Biochemist: The target is a bacterial ArsR family transcriptional regulator: MNKGELRLVTFFKLLGDESKFKIVSALKNGEKCVCVIYKELGLDQTLVSHHLSALKKIGLINGRKTGRWVYYSLNKGAFKEIEDIYGDILGVKSMKEVQSINCADKD

The starting binder is an antibody Fv: VH: EVQLVESGGGLVQPGGSLRLSCAASGFTLSDYDMHWVRQATGKGLEWVSGIDTGGSPSYPDSVKGRFTISRENAKNSLYLQMNSLRAGDTAVYYCARDDFLPMPPYQGNEVWGQGTTVTVSS VL: DIQMTQSPSTLSASVGDRVTITCRASQSVYSFLAWYQQKPGKAPKLLIYKASSLQSGVPSRFSGSGSGTEFTLTISSLQPDDFATYYCKQDNDGWTFGQGTKVEIK

Backbone model:
């Protein structure tokens, strides 16, 4: 696989986790600190902190430190790149017209 | 210390064959994508082969079918078998370790050897 | 194979000048683009990886920008050590280098 394909697979592996998906969804409307995120989602704070670390490590979210707080937000550029990779590999415009083939006689 | 040392360069006639070696130290070679890059005197850099961590090789059209990249994990070594050599293959050949790892960080931990010279002349 | 085209091929500049080098890919390489500096008799030195990330130990006067098919290396204030040849490289699918840009003293 090329690097774009590997990045897309990594993205799917991370967001295939329901809790990470919910965290990303919670950040769509703006930055939030850890306490807001875990309370909104009804998730354990330690679990949310680990998921935020994983999402930040791959570059899907940014952290902004202000005093004793860290505010997390989506990395819009990273999501744009993944959207472009997805479009090229799995997007409907990248799919060829179905040609009838015959996998004849396996029975 | 992380190090790559190329060897096996020399003088060869057109149509001949040569095998280059790259000895890795300070890291496990099979954990990284590895590449061969060449540069003719006074010319630019040209990628000539790569091998991924799964052992899958890749080549540009200019050398496909003539060059074969391989590795030997027991010797922590990368090889480039070059067949049907031409004058245009005359260059310094570098081996390089890719900085792409399964896990971040993406810190540009790329490593290059010092190069080995291949001369193809009649 | 992905083609990479650099411009200009040669650039004359003075110390203190802002230098801009461009690189174009024949198809999208997303952000999988690196910039190298090479001096005669030496292996290439990585400056920028993933289009815009500065390699450790590289001066902050170097910066990279772009994505997809068009990329730029900028040296904000050229220093004597910066006279060299510069290459872009796509690393999405195999490697492909641009033909190089020689930065010469004016």

Where do they meet?

Structural biologist: At the target's N-terminal end, around Lys3, and along a helix bearing Glu81, Asp84, Ile85 and Asp88. Antibody residues are marked HC (heavy chain) or LC (light chain), numbered sequentially along each; unmarked residues are the target's. All structures and outcomes here are computed predictions about the interface, not measurements.

Biochemist: In the model, does LC Asn92Leu tighten or loosen the complex?

Structural biologist: It tightens the modelled complex and becomes the running best. This CDR-L3 position still lies against Asn2 and bonds backbone to backbone with Lys3, but loses its hydrogen bond to Gly4. The contacts leave the gain unexplained.

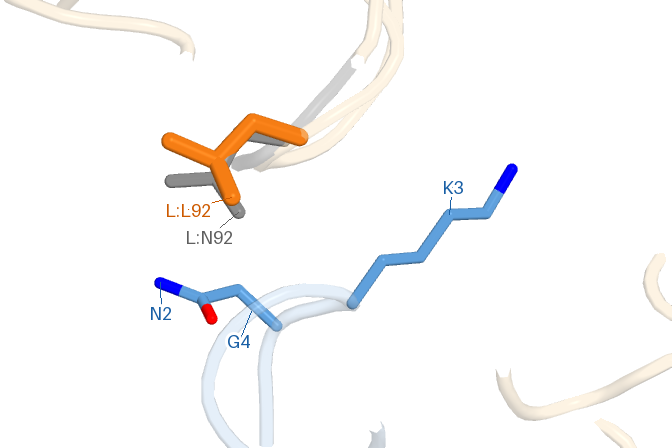
LC Asn92Leu beside Asn2, Lys3 and Gly4, with the old side chain gray, the new orange and target residues blue. Throughout, dashed lines are the polar contacts of just the one model drawn; only those that persist from model to model count as bonds in the text.

Biochemist: What would you expect from adding LC Tyr30Phe?

Structural biologist: Expect weaker binding, so the edit is dropped. In CDR-L1, tyrosine rests along Glu81, Asp84, Ile85 and Asp88, hydrogen-bonding to Asp88. Phenylalanine loses that bond and the Glu81 contact, suggesting the hydroxyl matters.

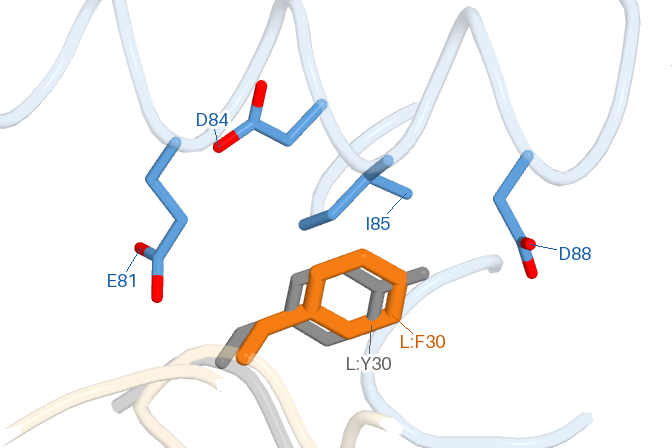
LC Tyr30Phe with Glu81, Asp84, Ile85 and Asp88.

Biochemist: Characterise HC Tyr106Leu with LC Phe32Tyr and LC Leu92Gly.

Structural biologist: Very unfavourable: predicted binding suffers badly. LC Tyr32 keeps Lys3 but leaves Gly4 and Arg7, LC Gly92 leaves Asn2, and LC Asp91 loses its salt bridge to Lys3. HC 106 has no consistent contact either way. The light-chain losses seem likelier causes.

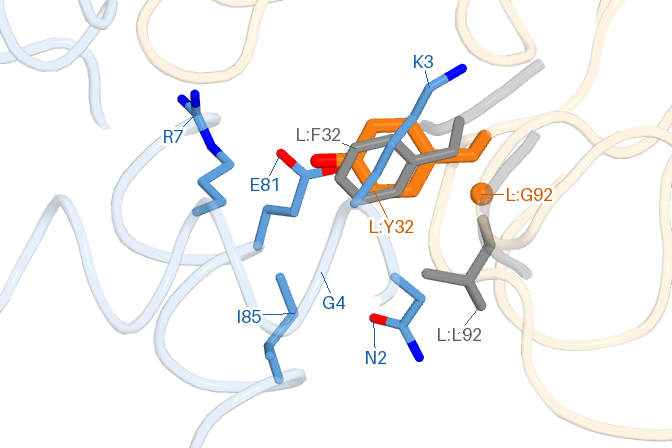
LC Phe32Tyr and LC Leu92Gly near Asn2, Lys3, Gly4 and Arg7.

Biochemist: How does binding shift, if at all, with HC Leu101Thr and HC Met103Trp?

Structural biologist: Upward in the prediction, giving a new running best. In CDR-H3, methionine only grazed Thr10. Tryptophan hydrogen-bonds to Arg7's backbone and nestles among residues including Thr10, Phe11, Leu14, Ile58 and Leu60. A broad ring plausibly suits this hydrophobic patch, though HC Thr101, without lasting contacts, could contribute.

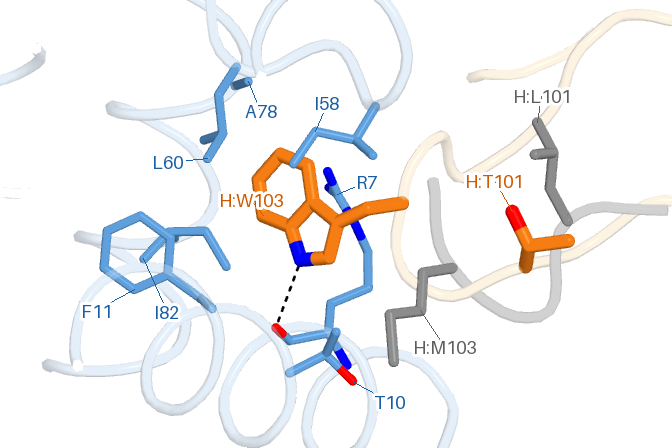
HC Met103Trp and HC Leu101Thr near Arg7, Thr10, Phe11 and Ile58, with the old binder overlaid on the new pose.

Biochemist: Do HC Phe100Trp, HC Asn109Gly and LC Asp91Ser tighten or loosen it?

Structural biologist: They tighten the computed complex and join the running best. HC Trp100 keeps Lys3 and Leu6 but releases Arg7, LC Ser91 keeps the backbone bond to Lys3, and HC 109 stays clear. HC Pro102 loses contacts while HC Pro104 gains Lys57 and HC Pro105 gains Ile58. CDR-H3 apparently resettles, but no single edit can take credit.

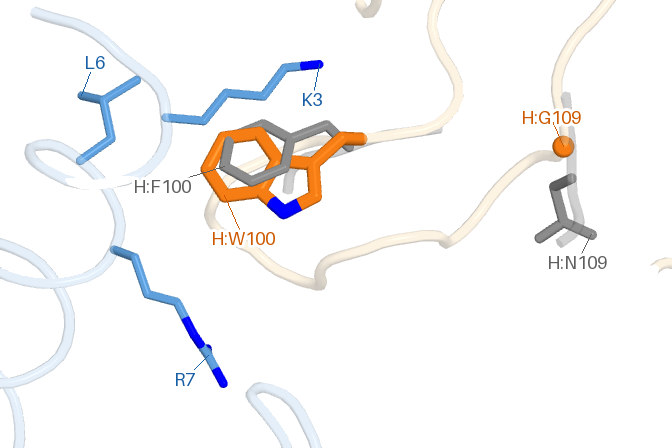
HC Phe100Trp and HC Asn109Gly, with Lys3, Leu6 and Arg7.

Biochemist: What would you expect from HC Trp103Tyr, LC Ser28Trp and LC Ser31Asn?

Structural biologist: Expect much weaker binding, with no reliable placement of the antibody. HC Trp103 had covered Thr10, Leu14, Lys57 and Ile58, LC Ser31 had hydrogen-bonded to Glu81, and LC Ser28 had no regular partner. Blame cannot be apportioned.

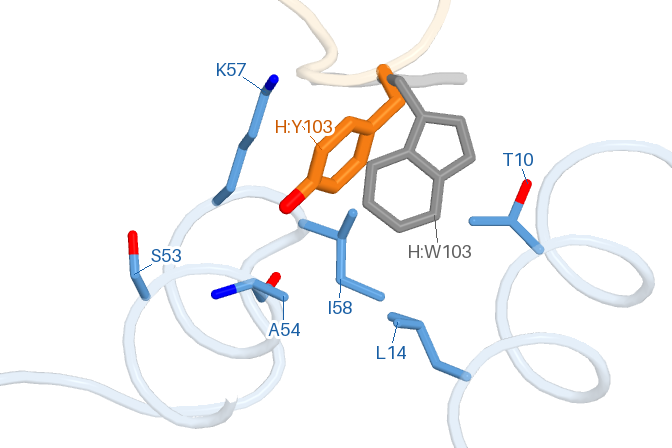
HC Trp103Tyr laid onto the earlier pose, near Thr10, Leu14, Lys57 and Ile58.

Biochemist: Characterise LC Ser28Glu with LC Phe32Leu.

Structural biologist: Strongly unfavourable in the model, which finds no convincing arrangement. Leucine removes the flat ring lying against Lys3 and Gly4, and glutamate adds negative charge near an acidic helix. Either might hurt.

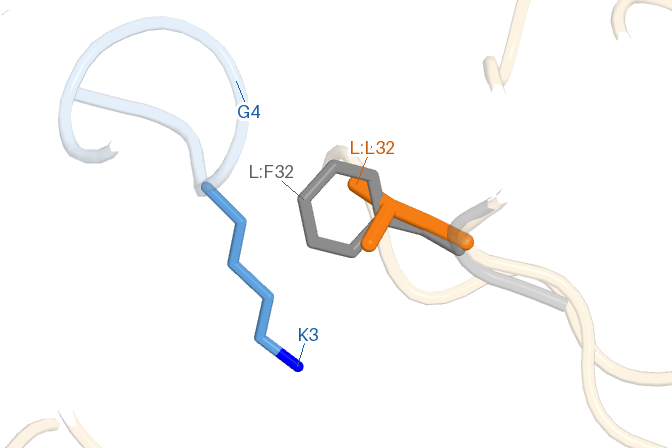
LC Phe32Leu laid onto the earlier pose, beside Lys3 and Gly4.

Biochemist: Does binding shift with LC Ser91Gln?

Structural biologist: Not appreciably in the prediction, so serine stays. Both residues make a backbone hydrogen bond to Lys3, which may explain why the side chain matters little.

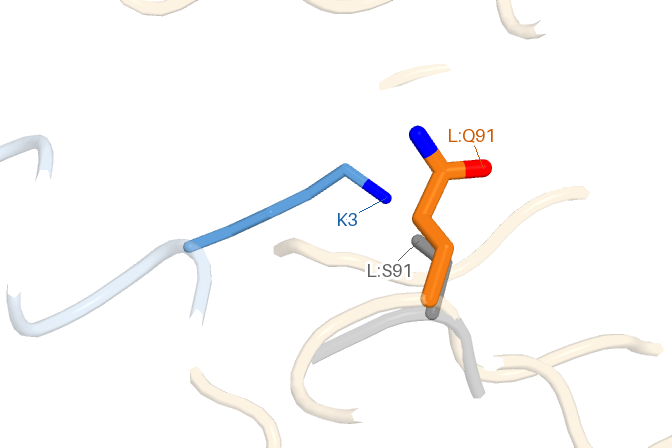
LC Ser91Gln beside Lys3.

Biochemist: Does HC Asp98Leu tighten or loosen the complex?

Structural biologist: It loosens the modelled complex greatly. This CDR-H3 aspartate forms a salt bridge with Lys3, which uncharged leucine cannot. LC Ser91 also loses Lys3, and LC Tyr30 its packing against Asp88, so the charge pair probably steadies the wider interface.

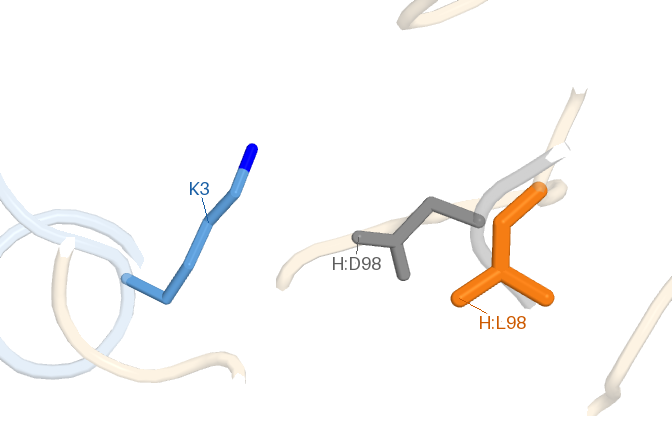
HC Asp98Leu beside Lys3.

Biochemist: What would you expect from LC Ser31Arg?

Structural biologist: Expect weaker binding, despite the opposite charge on Glu81. Arginine keeps the backbone bond to that glutamate but replaces serine's side-chain hydrogen bond with mere packing. A short hydroxyl seems to fit better.

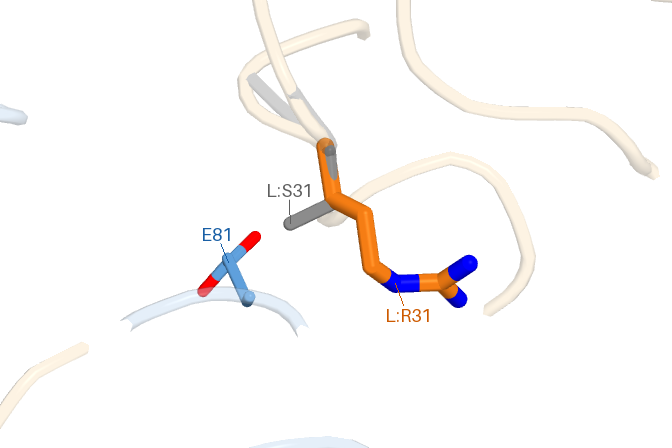
LC Ser31Arg beside Glu81.

Biochemist: Characterise LC Tyr30Asn.

Structural biologist: Very unfavourable for predicted binding. Asparagine still hydrogen-bonds to Asp88 but loses Glu81 and Asp84, while CDR-H3 trades contacts at Leu14, Lys57 and Ile58 for Arg7. The bond apparently cannot substitute for the ring.

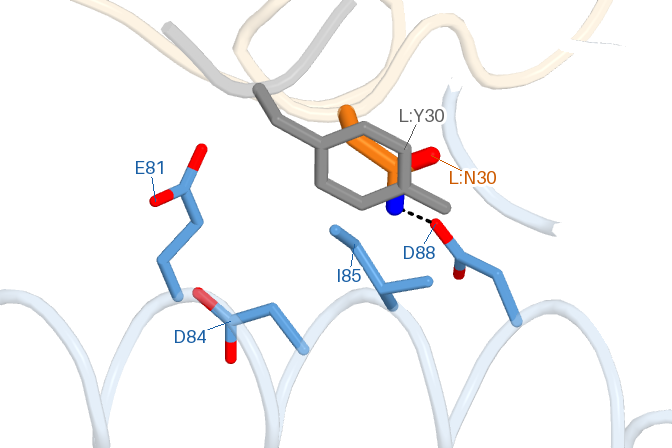
LC Tyr30Asn with Glu81, Asp84, Ile85 and Asp88.

Biochemist: How does binding shift with HC Trp100Phe and HC Trp103Gly?

Structural biologist: Sharply downward in the model. Phenylalanine preserves the Lys3 and Leu6 contacts, but glycine abandons Thr10 and Leu14 and only brushes Lys57 and Ile58. HC Pro105 loses Ile58 too. Emptying the hydrophobic patch is the likelier cause.

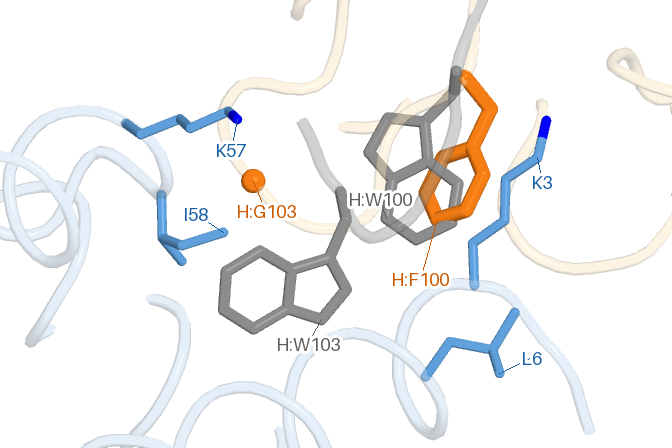
HC Trp103Gly and HC Trp100Phe near Lys3, Leu6, Lys57 and Ile58, with the old binder overlaid on the new pose.

Biochemist: Do HC Asp98Tyr, LC Ser31Phe and LC Leu92Ala tighten or loosen it?

Structural biologist: They loosen the predicted complex severely, leaving no trustworthy pose. They remove the charge that paired with Lys3, the hydroxyl that bonded to Glu81 and much of the side chain beside Asn2. Any could contribute.

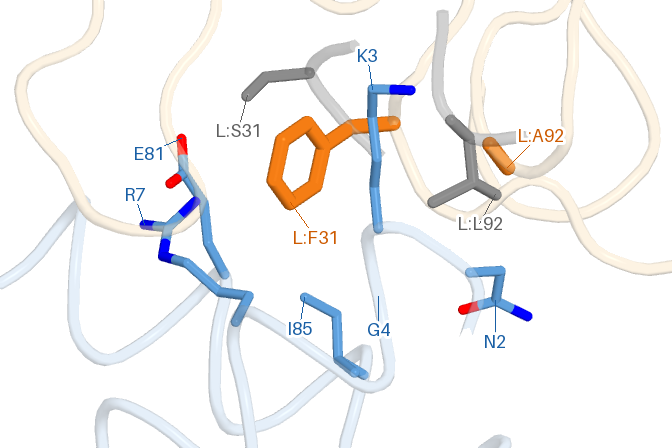
LC Leu92Ala and LC Ser31Phe near Asn2, Lys3 and Glu81.

Biochemist: What would you expect from LC Ser31His?

Structural biologist: Expect far weaker binding. Histidine hydrogen-bonds to Glu81, but the backbone bond disappears. Perhaps the bulkier ring disturbs the loop's close approach.

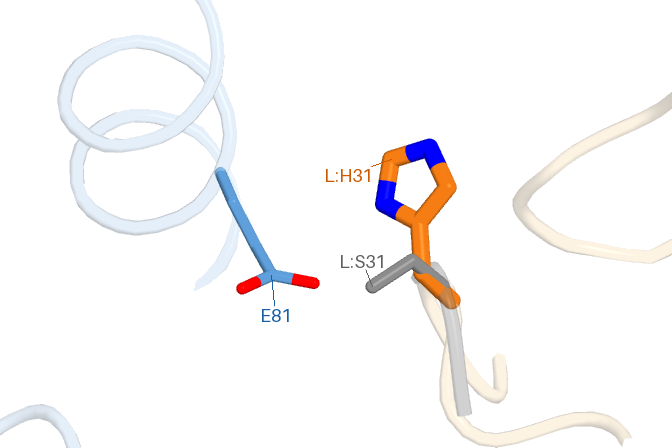
LC Ser31His beside Glu81.

Biochemist: Characterise HC Pro102Thr, LC Ser28His and LC Ser31Lys together.

Structural biologist: Highly unfavourable, as computed. LC Lys31 fails to hold Glu81, LC Tyr30 loses it too, and HC Trp100 leaves Leu6. HC Thr102 gives up a faint Thr10 contact, and LC His28 merely skims Asp88. Losing Glu81 may matter most, though these edits are not separated.

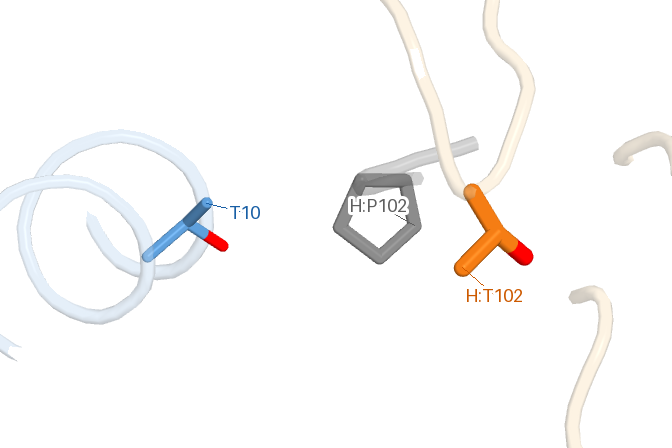
HC Pro102Thr beside Thr10.

Biochemist: How does binding shift with HC Asp33Glu, LC Tyr30Ala and LC Leu92Ala?

Structural biologist: Steeply downward in the prediction, with no dependable docking. The alanines strip side chains from the acidic helix and Asn2, whereas HC Asp33, in CDR-H1, hardly reached Lys3. The missing tyrosine is a reasonable suspect.

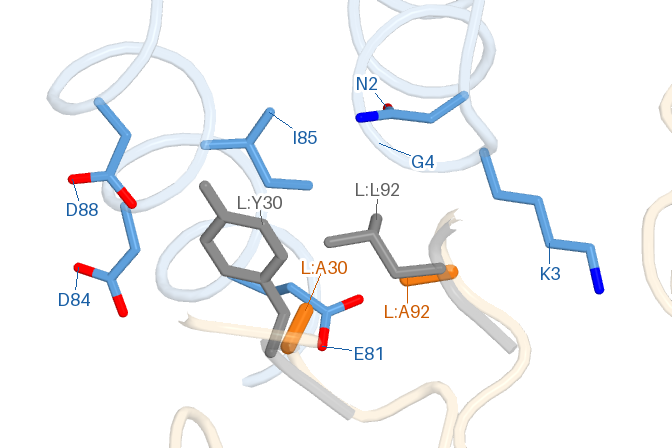
LC Tyr30Ala and LC Leu92Ala laid onto the earlier pose, near Asn2, Glu81 and Asp88.

Biochemist: Does LC Tyr30Thr tighten or loosen the complex?

Structural biologist: It loosens the modelled complex greatly. Threonine touches Ile85 and Asp88 but loses Glu81, Asp84 and the hydrogen bond. LC Ser31 loses its backbone bond, and CDR-H3 shifts toward Arg7 and Phe11. Threonine seems too short to span the helix face.

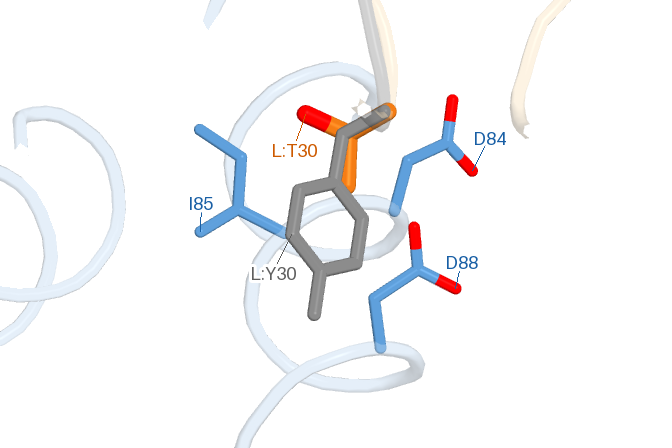
LC Tyr30Thr near Asp84, Ile85 and Asp88, with the old binder overlaid on the new pose.

Biochemist: What would you expect from HC Pro105Ala with LC Tyr30Ser?

Structural biologist: Expect much weaker binding. Serine bonds to Asp88 without tyrosine's packing, alanine leaves Ile58, and LC Ser31 lets go of Glu81. New contacts, LC Ser28 with Asp88 and LC Phe32 with Ile85, apparently cannot compensate.

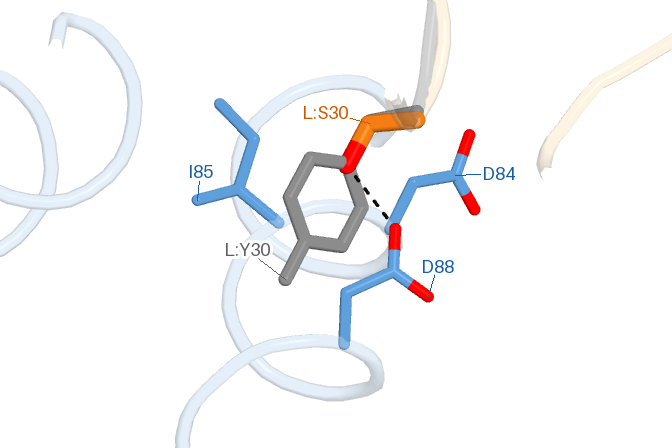
LC Tyr30Ser near Asp84, Ile85 and Asp88, with the old binder overlaid on the new pose.

Biochemist: Which design comes out best overall?

Structural biologist: The mutant combining HC Phe100Trp, Leu101Thr, Met103Trp and Asn109Gly with LC Asp91Ser and Asn92Leu. It is predicted to bind far better than the start, with a confidently modelled interface: VH: EVQLVESGGGLVQPGGSLRLSCAASGFTLSDYDMHWVRQATGKGLEWVSGIDTGGSPSYPDSVKGRFTISRENAKNSLYLQMNSLRAGDTAVYYCARDDWTPWPPYQGGEVWGQGTTVTVSS VL: DIQMTQSPSTLSASVGDRVTITCRASQSVYSFLAWYQQKPGKAPKLLIYKASSLQSGVPSRFSGSGSGTEFTLTISSLQPDDFATYYCKQSLDGWTFGQGTKVEIK

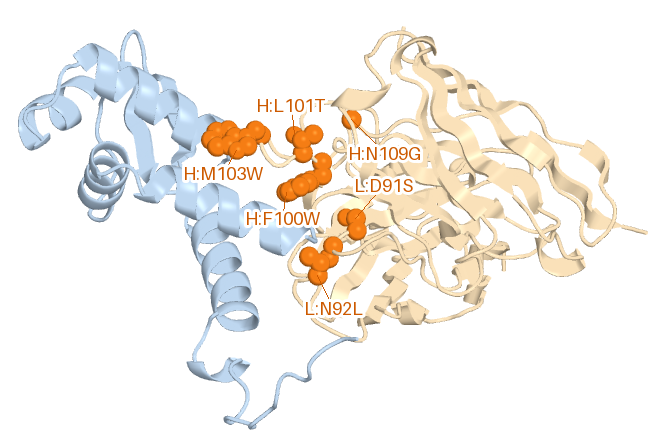
The final complex, with the target pale blue, the binder pale orange and side chains changed from the start as orange spheres.

Biochemist: So what does this target want?

Structural biologist: Around Lys3, the predictions favour an acid at HC 98, aromatic rings at HC 100 and LC 32, and backbone bonds from LC 91 and LC 92. LC 91 accepts serine or glutamine, and leucine beats asparagine at LC 92. The patch around Leu14 and Ile58 appears to want tryptophan at HC 103, followed by the prolines, although those positions only changed alongside others.

On the acidic helix, the predictions favour tyrosine at LC 30, for ring and hydroxyl together, and small, polar serine at LC 31. They argue against removing the HC 98 charge, shrinking LC 30 or HC 103, and enlarging LC 31, even with a positive residue facing Glu81.